# Binder design review: a minibinder on a bacterial glycosyltransferase 2-like domain

The surface covered by this binder is mostly greasy, with aliphatic and aromatic side chains beside a strand whose backbone can still form hydrogen bonds. It belongs to a bacterial glycosyltransferase 2-like domain-containing protein, and the sequence used may be only one domain of it. The binder is a 76-residue minibinder.

Target sequence: MWLRDTQLDQGKPEMRVSIVTISYNQARFLEQAIRSVINQDYPDIEYIVVDPGSTDGSRGIIEKYQNRIDKIIFDPDEGPADGLNKGFAHATGDIFGFINADIIYYLER

Starting binder sequence: QNSLPINFVFKTKKGFPIDLAIEYDEDDKLRVAVQFEDQGGLIEYIPVKSMREAFEVVYDIKKENGAENYFPDDLQ

Co-folded model of the target and the binder:
Amino acid sequence: MWLRDTQLDQGKPEMRVSIVTISYNQARFLEQAIRSVINQDYPDIEYIVVDPGSTDGSRGIIEKYQNRIDKIIFDPDEGPADGLNKGFAHATGDIFGFINADIIYYLER
Amino acid sequence: QNSLPINFVFKTKKGFPIDLAIEYDEDDKLRVAVQFEDQGGLIEYIPVKSMREAFEVVYDIKKENGAENYFPDDLQ
């Protein structure tokens, strides 16, 4: 007996991927991160975005994509690890991945 | 700029982290980077053709190692 509206949860044979994007005042890179997640062809992605208090237009970007994001968390946090923890607390997937919008700094190394 | 890396961290039943990243290499080819922390941080690279294949590789590695998703607040 299946409890969802679908006749069979077709997503269960495929593993669910939960992705958390954390970002603070990195609006341009945040949009790149969101687009990279929502433009994927993987069918069962749970997408969570955490913005602990950006003032650089990030909130407007998140709102533009809000219909493609499963959970948005605006709570203040105590740094990147805390932001990830808040996001992953809502995650239901089989694997938990994360994107830090500050990652461009890593790509330049 | 290209897509940002997607990172995963698992913890094996023995308690050791596995760090993974879905990323592009220097030739813009998609790969999964895998680092097992219990053996000096040896990094392996697994080429993949798509994000779907990348996620499947990540999940296979989790299963093969009996590993769990790792939450920073669940560990020290």
């Amino acid at each position: 007996m299946w409890l969802r509206d679908t006749q069979l949860d077709q997503g269960k044979p495929e593993m669910r991927v939960s992705i958390v994007t954390i970002s603070y005042n990195q609006a341009r890179f945040l949009e790149q991160a969101i687009r990279s997640v929502i433009n994927q062809d993987y069918p069962d992605i749970e997408y969570i975005v955490v913005d602990p208090g950006s003032t650089d237009g990030s909130r407007g970007i998140i709102e533009k994509y809000q219909n493609r994001i499963d959970k948005i968390i605006f709570d203040p946090d105590e740094g990147p690890a805390d932001g990830l923890n808040k996001g992953f607390a809502h995650a239901t997937g089989d694997i938990f991945g994360f994107i830090n919008a500050d990652i461009i700094y890593y790509l330049e190394r | 700029q290209n897509s940002l890396p997607i990172n995963f961290v698992f913890k094996t039943k023995k308690g050791f982290p596995i760090d993974l990243a879905i990323e592009y290499d220097e030739d813009d080819k998609l790969r999964v980077a895998v680092q097992f922390e219990d053996q000096g941080g040896l990094i392996e690279y697994i080429p993949v053709k798509s994000m779907r294949e990348a996620f499947e590789v990540v999940y296979d590695i989790k299963k093969e190692n009996g590993a769990e998703n790792y939450f920073p607040d669940d560990l020290q």

The structures and binding effects described here are all computed predictions; none has been measured.

In the starting model, the binder's first strand runs along the target strand from Ile95 to Ile99. Binder Asn7 pairs backbone to backbone with target Phe98, while binder Phe8 and Phe10 lie against the strand's side chains. The binder's helix adds Phe55, Val58 and Tyr59, which cover target Met15, Val17, Ile19, Tyr42 and Ile95. A late loop brings binder Asn69, Phe71 and Pro72 to the target strand and to the helix containing Asn85 and Phe88. Charge is sparse: binder Arg52 forms a salt bridge with target Glu14.

Each round below mutates the working design, meaning the best-ranked design up to that point.

## Q1E, N2D and K62Y

This round joins Q1E and N2D, at the binder's leading end, with K62Y on its helix. The trio ranks lower than the starting design, so none of it is kept. Glu1 loses a slight touch on target Gln32, while Asp2 gains a hydrogen bond to Gln32 through its own backbone. Tyr62 now rests on target Ile95, which Lys62 only grazed. The pose also shifts, and binder Ile6 trades target Gly97 for Ile19. These contacts include real gains and don't explain the predicted loss.

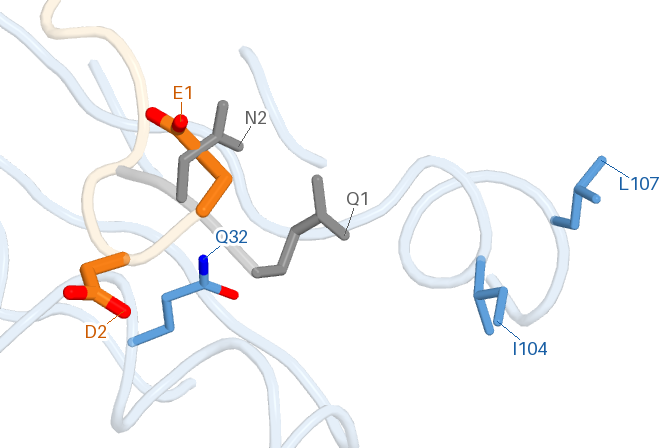
Close-up of Q1E and N2D near target Gln32, Ile104 and Leu107, with the old side chains in gray, the new ones in orange and the target's residues in blue. Each close-up shows one of several predicted models, with close polar atoms joined by dashes; the text follows the consensus of the predictions, so the two can differ.

## L4P

The mutation L4P falls in the loop before the binder's first strand. Alone, it outperforms the previous design in silico, and Pro4 is carried forward. Leu4 sits against target Ala33 and Ile99; Pro4 keeps both and adds the ring of target Phe29. A plausible reason is that proline is compact and nonpolar, which suits a small greasy pocket lined by an aromatic ring.

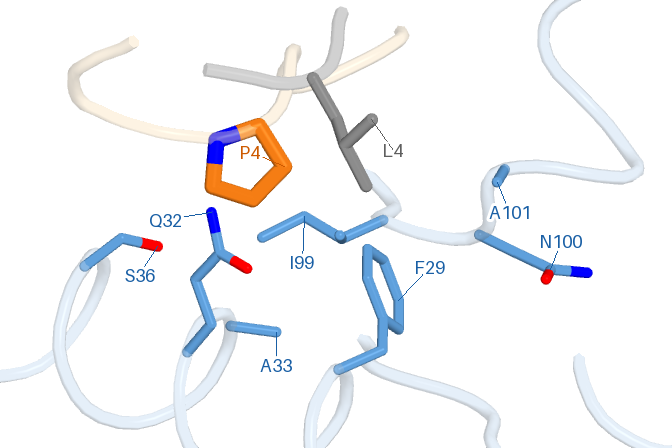
Close-up of L4P, with target Phe29, Gln32, Ala33, Ser36, Ile99, Asn100 and Ala101.

## N69I

N69I changes a residue in the binder's late loop. It is expected to reduce affinity, so Asn69 stays. The Asn69 side chain hydrogen-bonds to the backbone of target Asp94 and Phe96 and also touches Ile95 and Phe96. Ile69 retains only the contact with Phe96. Farther away, binder Phe55 loses target Ile19 and Gln40. The likely cost is polar: isoleucine's side chain cannot replace those hydrogen bonds.

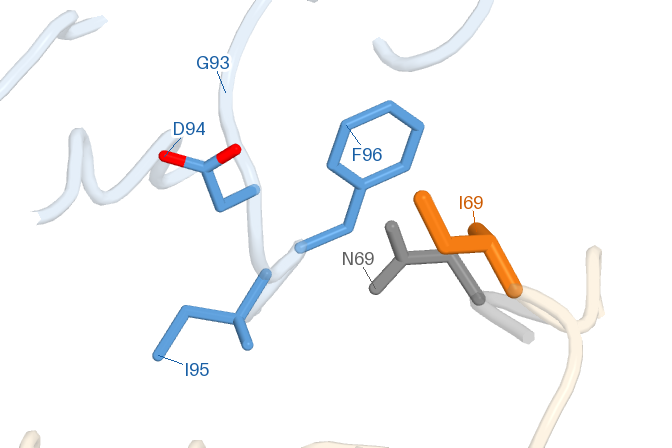
Close-up of N69I, with target Gly93, Asp94, Ile95 and Phe96.

## F10E

F10E puts an acid on the binder's first strand. The design ranks far lower, and Phe10 is retained. Phe10 lies on target Ile95, whereas Glu10 finds no lasting partner on the target. Binder Asn7 also loses its side-chain hydrogen bond to the backbone of Phe98, and binder Phe55 lets go of Ile19 and Gln40. A new hydrogen bond from Lys62 to the backbone of target Asp94 does not make up for this in the prediction. The simplest inference is that a negative charge is a poor match for a greasy isoleucine.

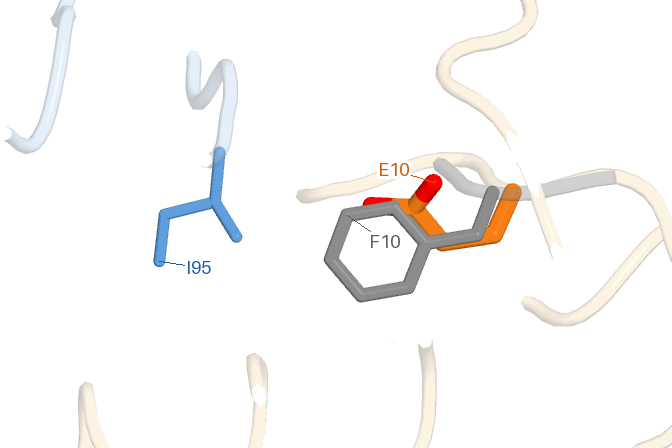
Close-up of F10E beside target Ile95.

## D73Q

D73Q lies in the late loop, near the target helix that carries Asn85. Its predicted affinity is essentially unchanged, and the working design keeps Asp73. Asp73 only brushes target Asn85; the longer Gln73 rests against it more firmly. That extra contact seems to be worth little, perhaps because it joins two polar side chains at one spot without forming a recorded hydrogen bond.

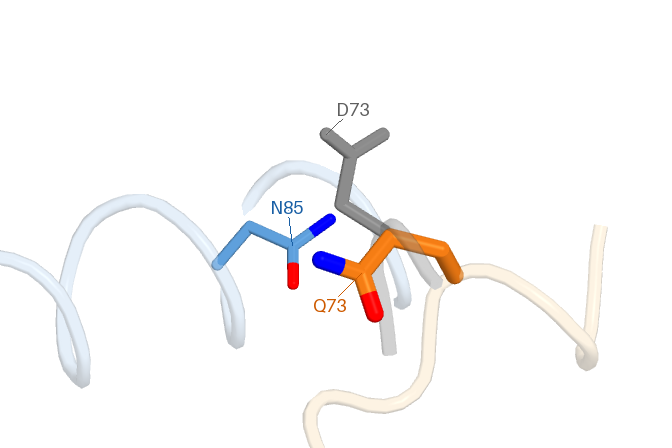
Close-up of D73Q near target Asn85, with the old binder laid onto the new pose.

## N69L

N69L returns to the late loop with another aliphatic side chain. This version underperforms in silico, and Asn69 remains. Leu69 touches target Phe96 but gives up Ile95 and both side-chain hydrogen bonds to the backbone of Asp94 and Phe96. Elsewhere, binder Ile6 gains Ile19, Phe55 exchanges Ile19 and Gln40 for Ile95, and Leu75 reaches Ala81. As with isoleucine, the probable problem is a nonpolar side chain where the target backbone offers polar partners.

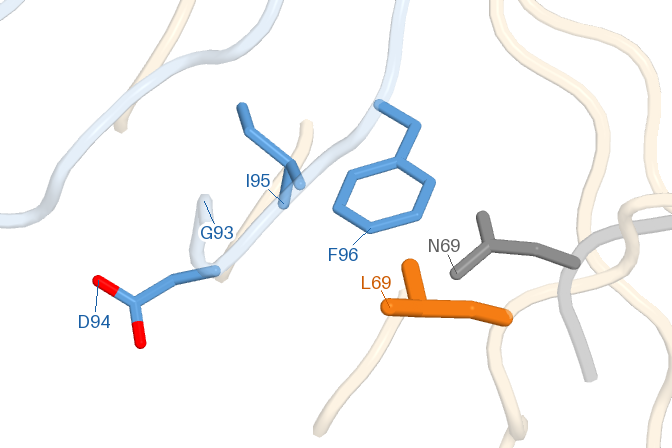
Close-up of N69L, with target Gly93, Asp94, Ile95 and Phe96.

## F8M, E23S and F55L

Here F8M on the first strand, E23S on the second and F55L on the helix are tried together. The combination ranks lower than the working design and is dropped. Met8 keeps target Ile95 and Gly97 but loses Phe96. Leu55 holds Val17 and Tyr42 while losing Ile19 and Gln40. Ser23 merely grazes target Glu108. Replacing two aromatic rings with aliphatic chains may weaken the greasy contact, but the round cannot say which mutation matters most.

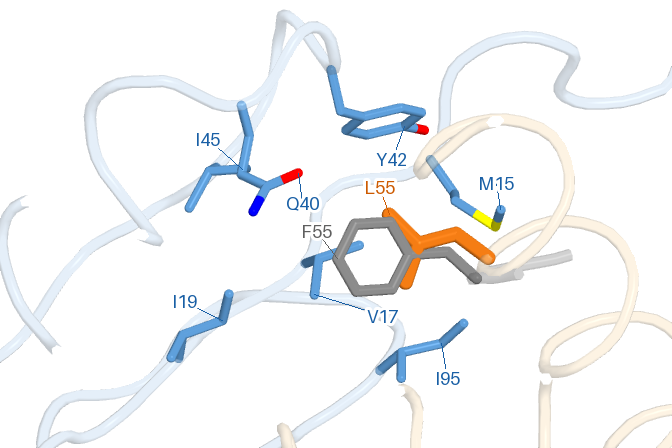
Close-up of F55L, with target Met15, Val17, Ile19, Gln40, Tyr42, Ile45 and Ile95.

## F8Y, Q35H and F55I

F8Y and F55I revisit the same two aromatic positions, joined by Q35H on the third strand. Together they are expected to reduce affinity by a large margin, and all three are set aside. Tyr8 keeps every contact of Phe8 and adds target Val17. Ile55 retains Val17 and Tyr42 but loses Ile19 and Gln40, and His35 gives up a faint touch on Leu107. The smaller, ringless side chain at position 55 is one plausible contributor; the contacts do not account for the size of the drop.

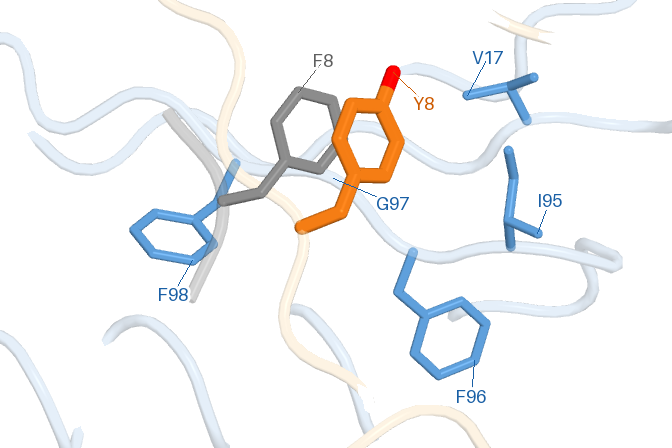
Close-up of F8Y, with target Val17, Ile95, Phe96, Gly97 and Phe98.

## F8H, L20K and Y59H

F8H on the first strand, L20K on the second and Y59H on the helix make up this round. The trio ranks far below the working design and goes no further. His8 preserves the contacts of Phe8 and even adds a side-chain hydrogen bond to the backbone of target Phe96. Lys20 loses a light touch on Leu107, and His59 loses Asp94. The pose shifts, costing binder Pro4 its contact with Ala33 and Asn7 its side-chain hydrogen bond to Phe98. More polar side chains may suit this greasy surface poorly, though their separate effects are unknown.

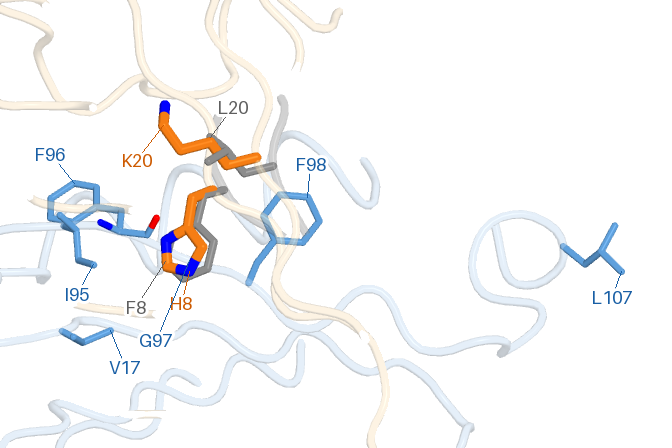
Close-up of F8H and L20K, with target Val17, Ile95, Phe96, Gly97, Phe98 and Leu107.

## R52L, F55G and D73N

R52L and F55G alter the helix, while D73N alters the late loop. In combination they underperform in silico by a wide margin, so the working design stands. Leu52 keeps target Tyr42 and adds Pro43. Gly55, by contrast, only skims Met15, Tyr42 and Ile95, where Phe55 covers Val17, Ile19, Gln40 and Tyr42. Asn73 still makes only light contact. The pose moves as well. Glycine has no side chain to fill the space left by phenylalanine, a likely contributor that this round does not isolate.

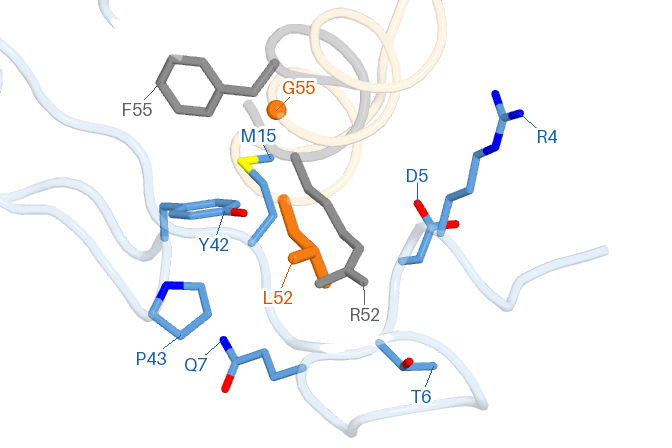
Close-up of R52L and F55G, with target Arg4, Asp5, Thr6, Gln7, Met15, Tyr42 and Pro43.

## P4N, N7E and N69P

P4N in the early loop, N7E on the first strand and N69P in the late loop are combined. Predicted affinity falls sharply, and none of the three is adopted. Asn4 gains hydrogen bonds to target Gln32 and to the backbone of Asn100, but loses Phe29 and Ala33. Glu7 keeps the backbone pairing with Phe98 without the side-chain hydrogen bond. Pro69 touches Phe96 and loses both hydrogen bonds made by Asn69. The pose shifts too. Proline's lack of a polar side chain at position 69 may contribute, but the shares cannot be divided.

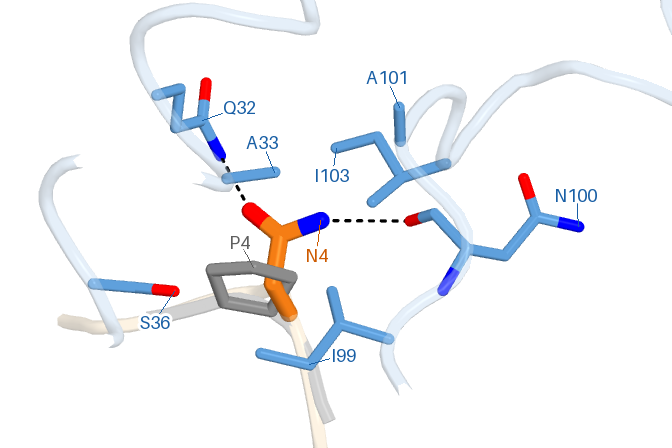
Close-up of P4N, with target Gln32, Ala33, Ser36, Ile99, Asn100, Ala101 and Ile103.

## D19G, A21I and V58W

D19G and A21I sit on the binder's second strand, and V58W sits on its helix. The set ranks far lower and is not carried forward. Trp58 keeps target Ile95 and adds Gly97, yet Ile21 loses Leu107 and Gly19 loses a slight touch there. Around them, binder Ile6 leaves Gly97, Phe10 leaves Ile95, and Asn7 drops its side-chain hydrogen bond to Phe98. The bulk of tryptophan may disturb its neighbors, but this is only an inference from a mixed round.

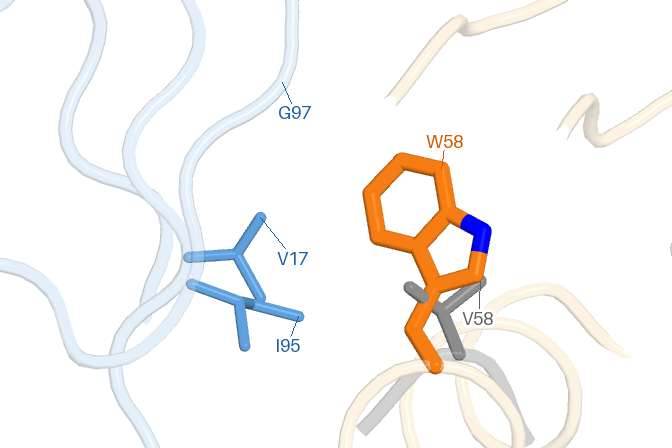
Close-up of V58W, with target Val17, Ile95 and Gly97.

## P17L, K29R and F55Y

P17L and K29R lie on the second and third strands, with F55Y on the helix. The combination is expected to enhance affinity, and all three mutations join Pro4 in the working design. Neither residue 17 nor residue 29 has lasting contact with the target before or after. Tyr55 keeps target Val17, Gln40 and Tyr42, gives up Ile19, and gains Ile95 plus a hydrogen bond to Gln40. Tyrosine plausibly helps by retaining an aromatic ring while adding a polar group, but no round tests it alone.

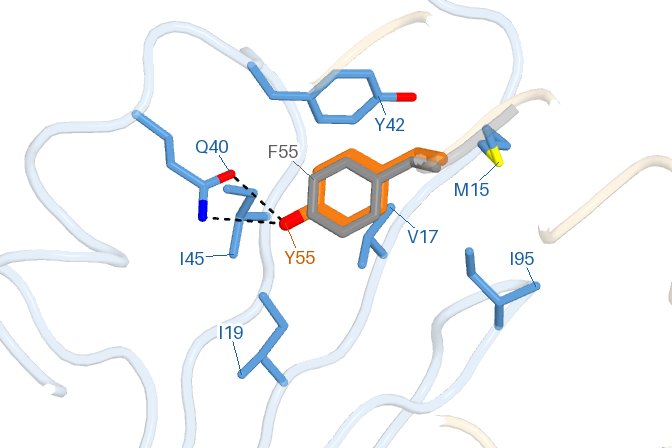
Close-up of F55Y, with target Met15, Val17, Ile19, Gln40, Tyr42, Ile45 and Ile95.

## E23N

E23N is a single change on the second strand. The design ranks level with its predecessor, so Glu23 stays. Glu23 hydrogen-bonds to target Tyr106, and Asn23 makes no lasting contact. Meanwhile, binder Arg52 forms a salt bridge with target Glu14. That attraction between opposite charges may offset the lost hydrogen bond.

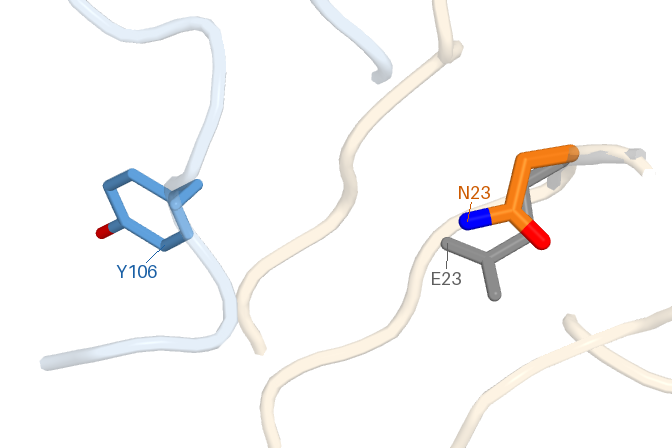
Close-up of E23N near target Tyr106.

## F8A

F8A trims the first-strand phenylalanine to a methyl group. On its own it ranks lower, and Phe8 is kept. Phe8 covers target Ile95, Phe96 and Gly97; Ala8 just grazes Phe96 and Phe98. The pose shifts, and binder Ile6 loses Gly97. Alanine is probably too small to cover this stretch of the target strand.

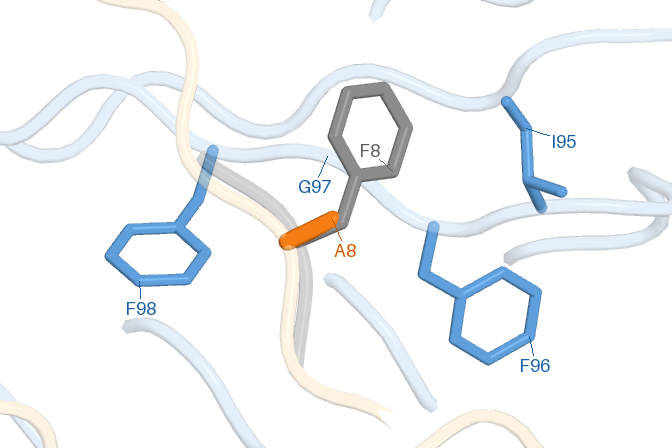
Close-up of F8A, with target Ile95, Phe96, Gly97 and Phe98.

## N69D

N69D swaps the late-loop amide for an acid. It neither gains nor loses noticeably in predicted affinity, and Asn69 remains in place. Asp69 keeps the side-chain hydrogen bond to the backbone of target Phe96 but loses the one to Asp94 and the contact with Ile95. Binder Lys62 now hydrogen-bonds to the backbone of Asp94. Keeping a polar side chain at position 69 may explain why this change is tolerated.

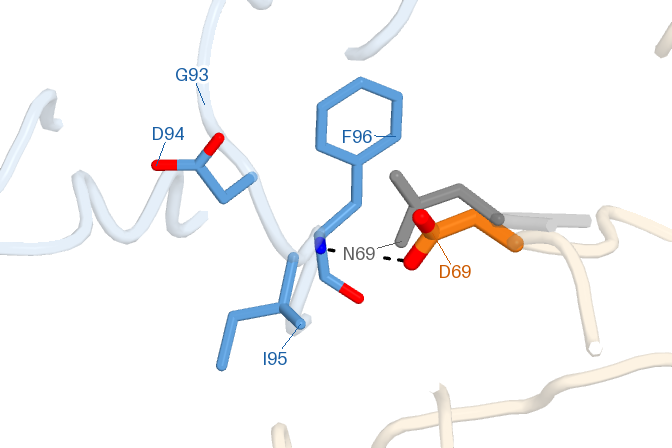
Close-up of N69D, with target Gly93, Asp94, Ile95 and Phe96.

## The design that remains

The best-ranked design carries L4P, P17L, K29R and F55Y, and it is predicted to bind better than the starting design.

Final binder sequence: QNSPPINFVFKTKKGFLIDLAIEYDEDDRLRVAVQFEDQGGLIEYIPVKSMREAYEVVYDIKKENGAENYFPDDLQ

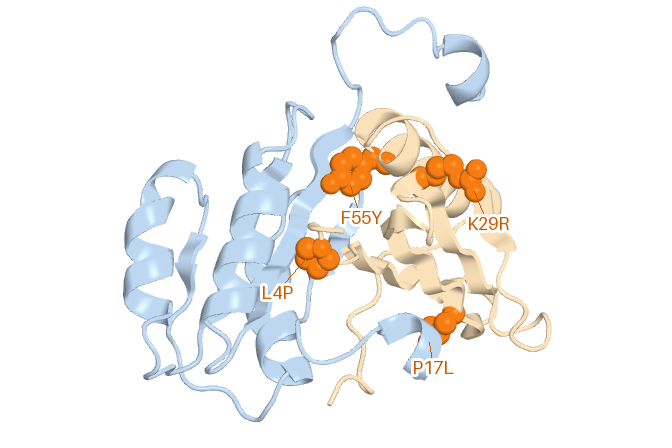
The whole final complex, with the target in pale blue, the binder in pale orange and the side chains that differ from the start as orange spheres.

## What this target wants from a binder

The predictions favor a compact, nonpolar residue at binder position 4, against target Phe29, Ala33 and Ile99. Proline beats leucine there in a direct comparison; asparagine appears only in a losing trio.

On the first strand, they favor large aromatic side chains. Phe8 is clearly preferred to alanine, while methionine, tyrosine and histidine appear only in losing combinations. Phe10 should stay nonpolar over target Ile95, and glutamate is the change to avoid. Asn7 pairs with target Phe98 through both backbone and side chain, and is best left alone until it is tested singly.

On the helix, position 55 appears to want an aromatic ring over target Val17 and Tyr42. Tyrosine, which also reaches Gln40, is in the winning combination; leucine, isoleucine and glycine all occur in losing ones. Because position 55 never changes alone, this remains a strong suspicion rather than an isolated result. Val58 and Tyr59 complete the greasy cover around Ile95, and their replacements have been tried only in losing groups.

In the late loop, position 69 needs a polar side chain that can hydrogen-bond to the target backbone around Asp94 and Phe96. Asparagine and aspartate rank alike, whereas isoleucine and leucine each rank lower alone. Positions 23 and 73 look more forgiving, at least toward asparagine and glutamine respectively.

The broad lesson is to match greasy with greasy, and to spend polar groups where the target has a partner for them. Extra contacts alone are a poor guide: several losing designs gain some.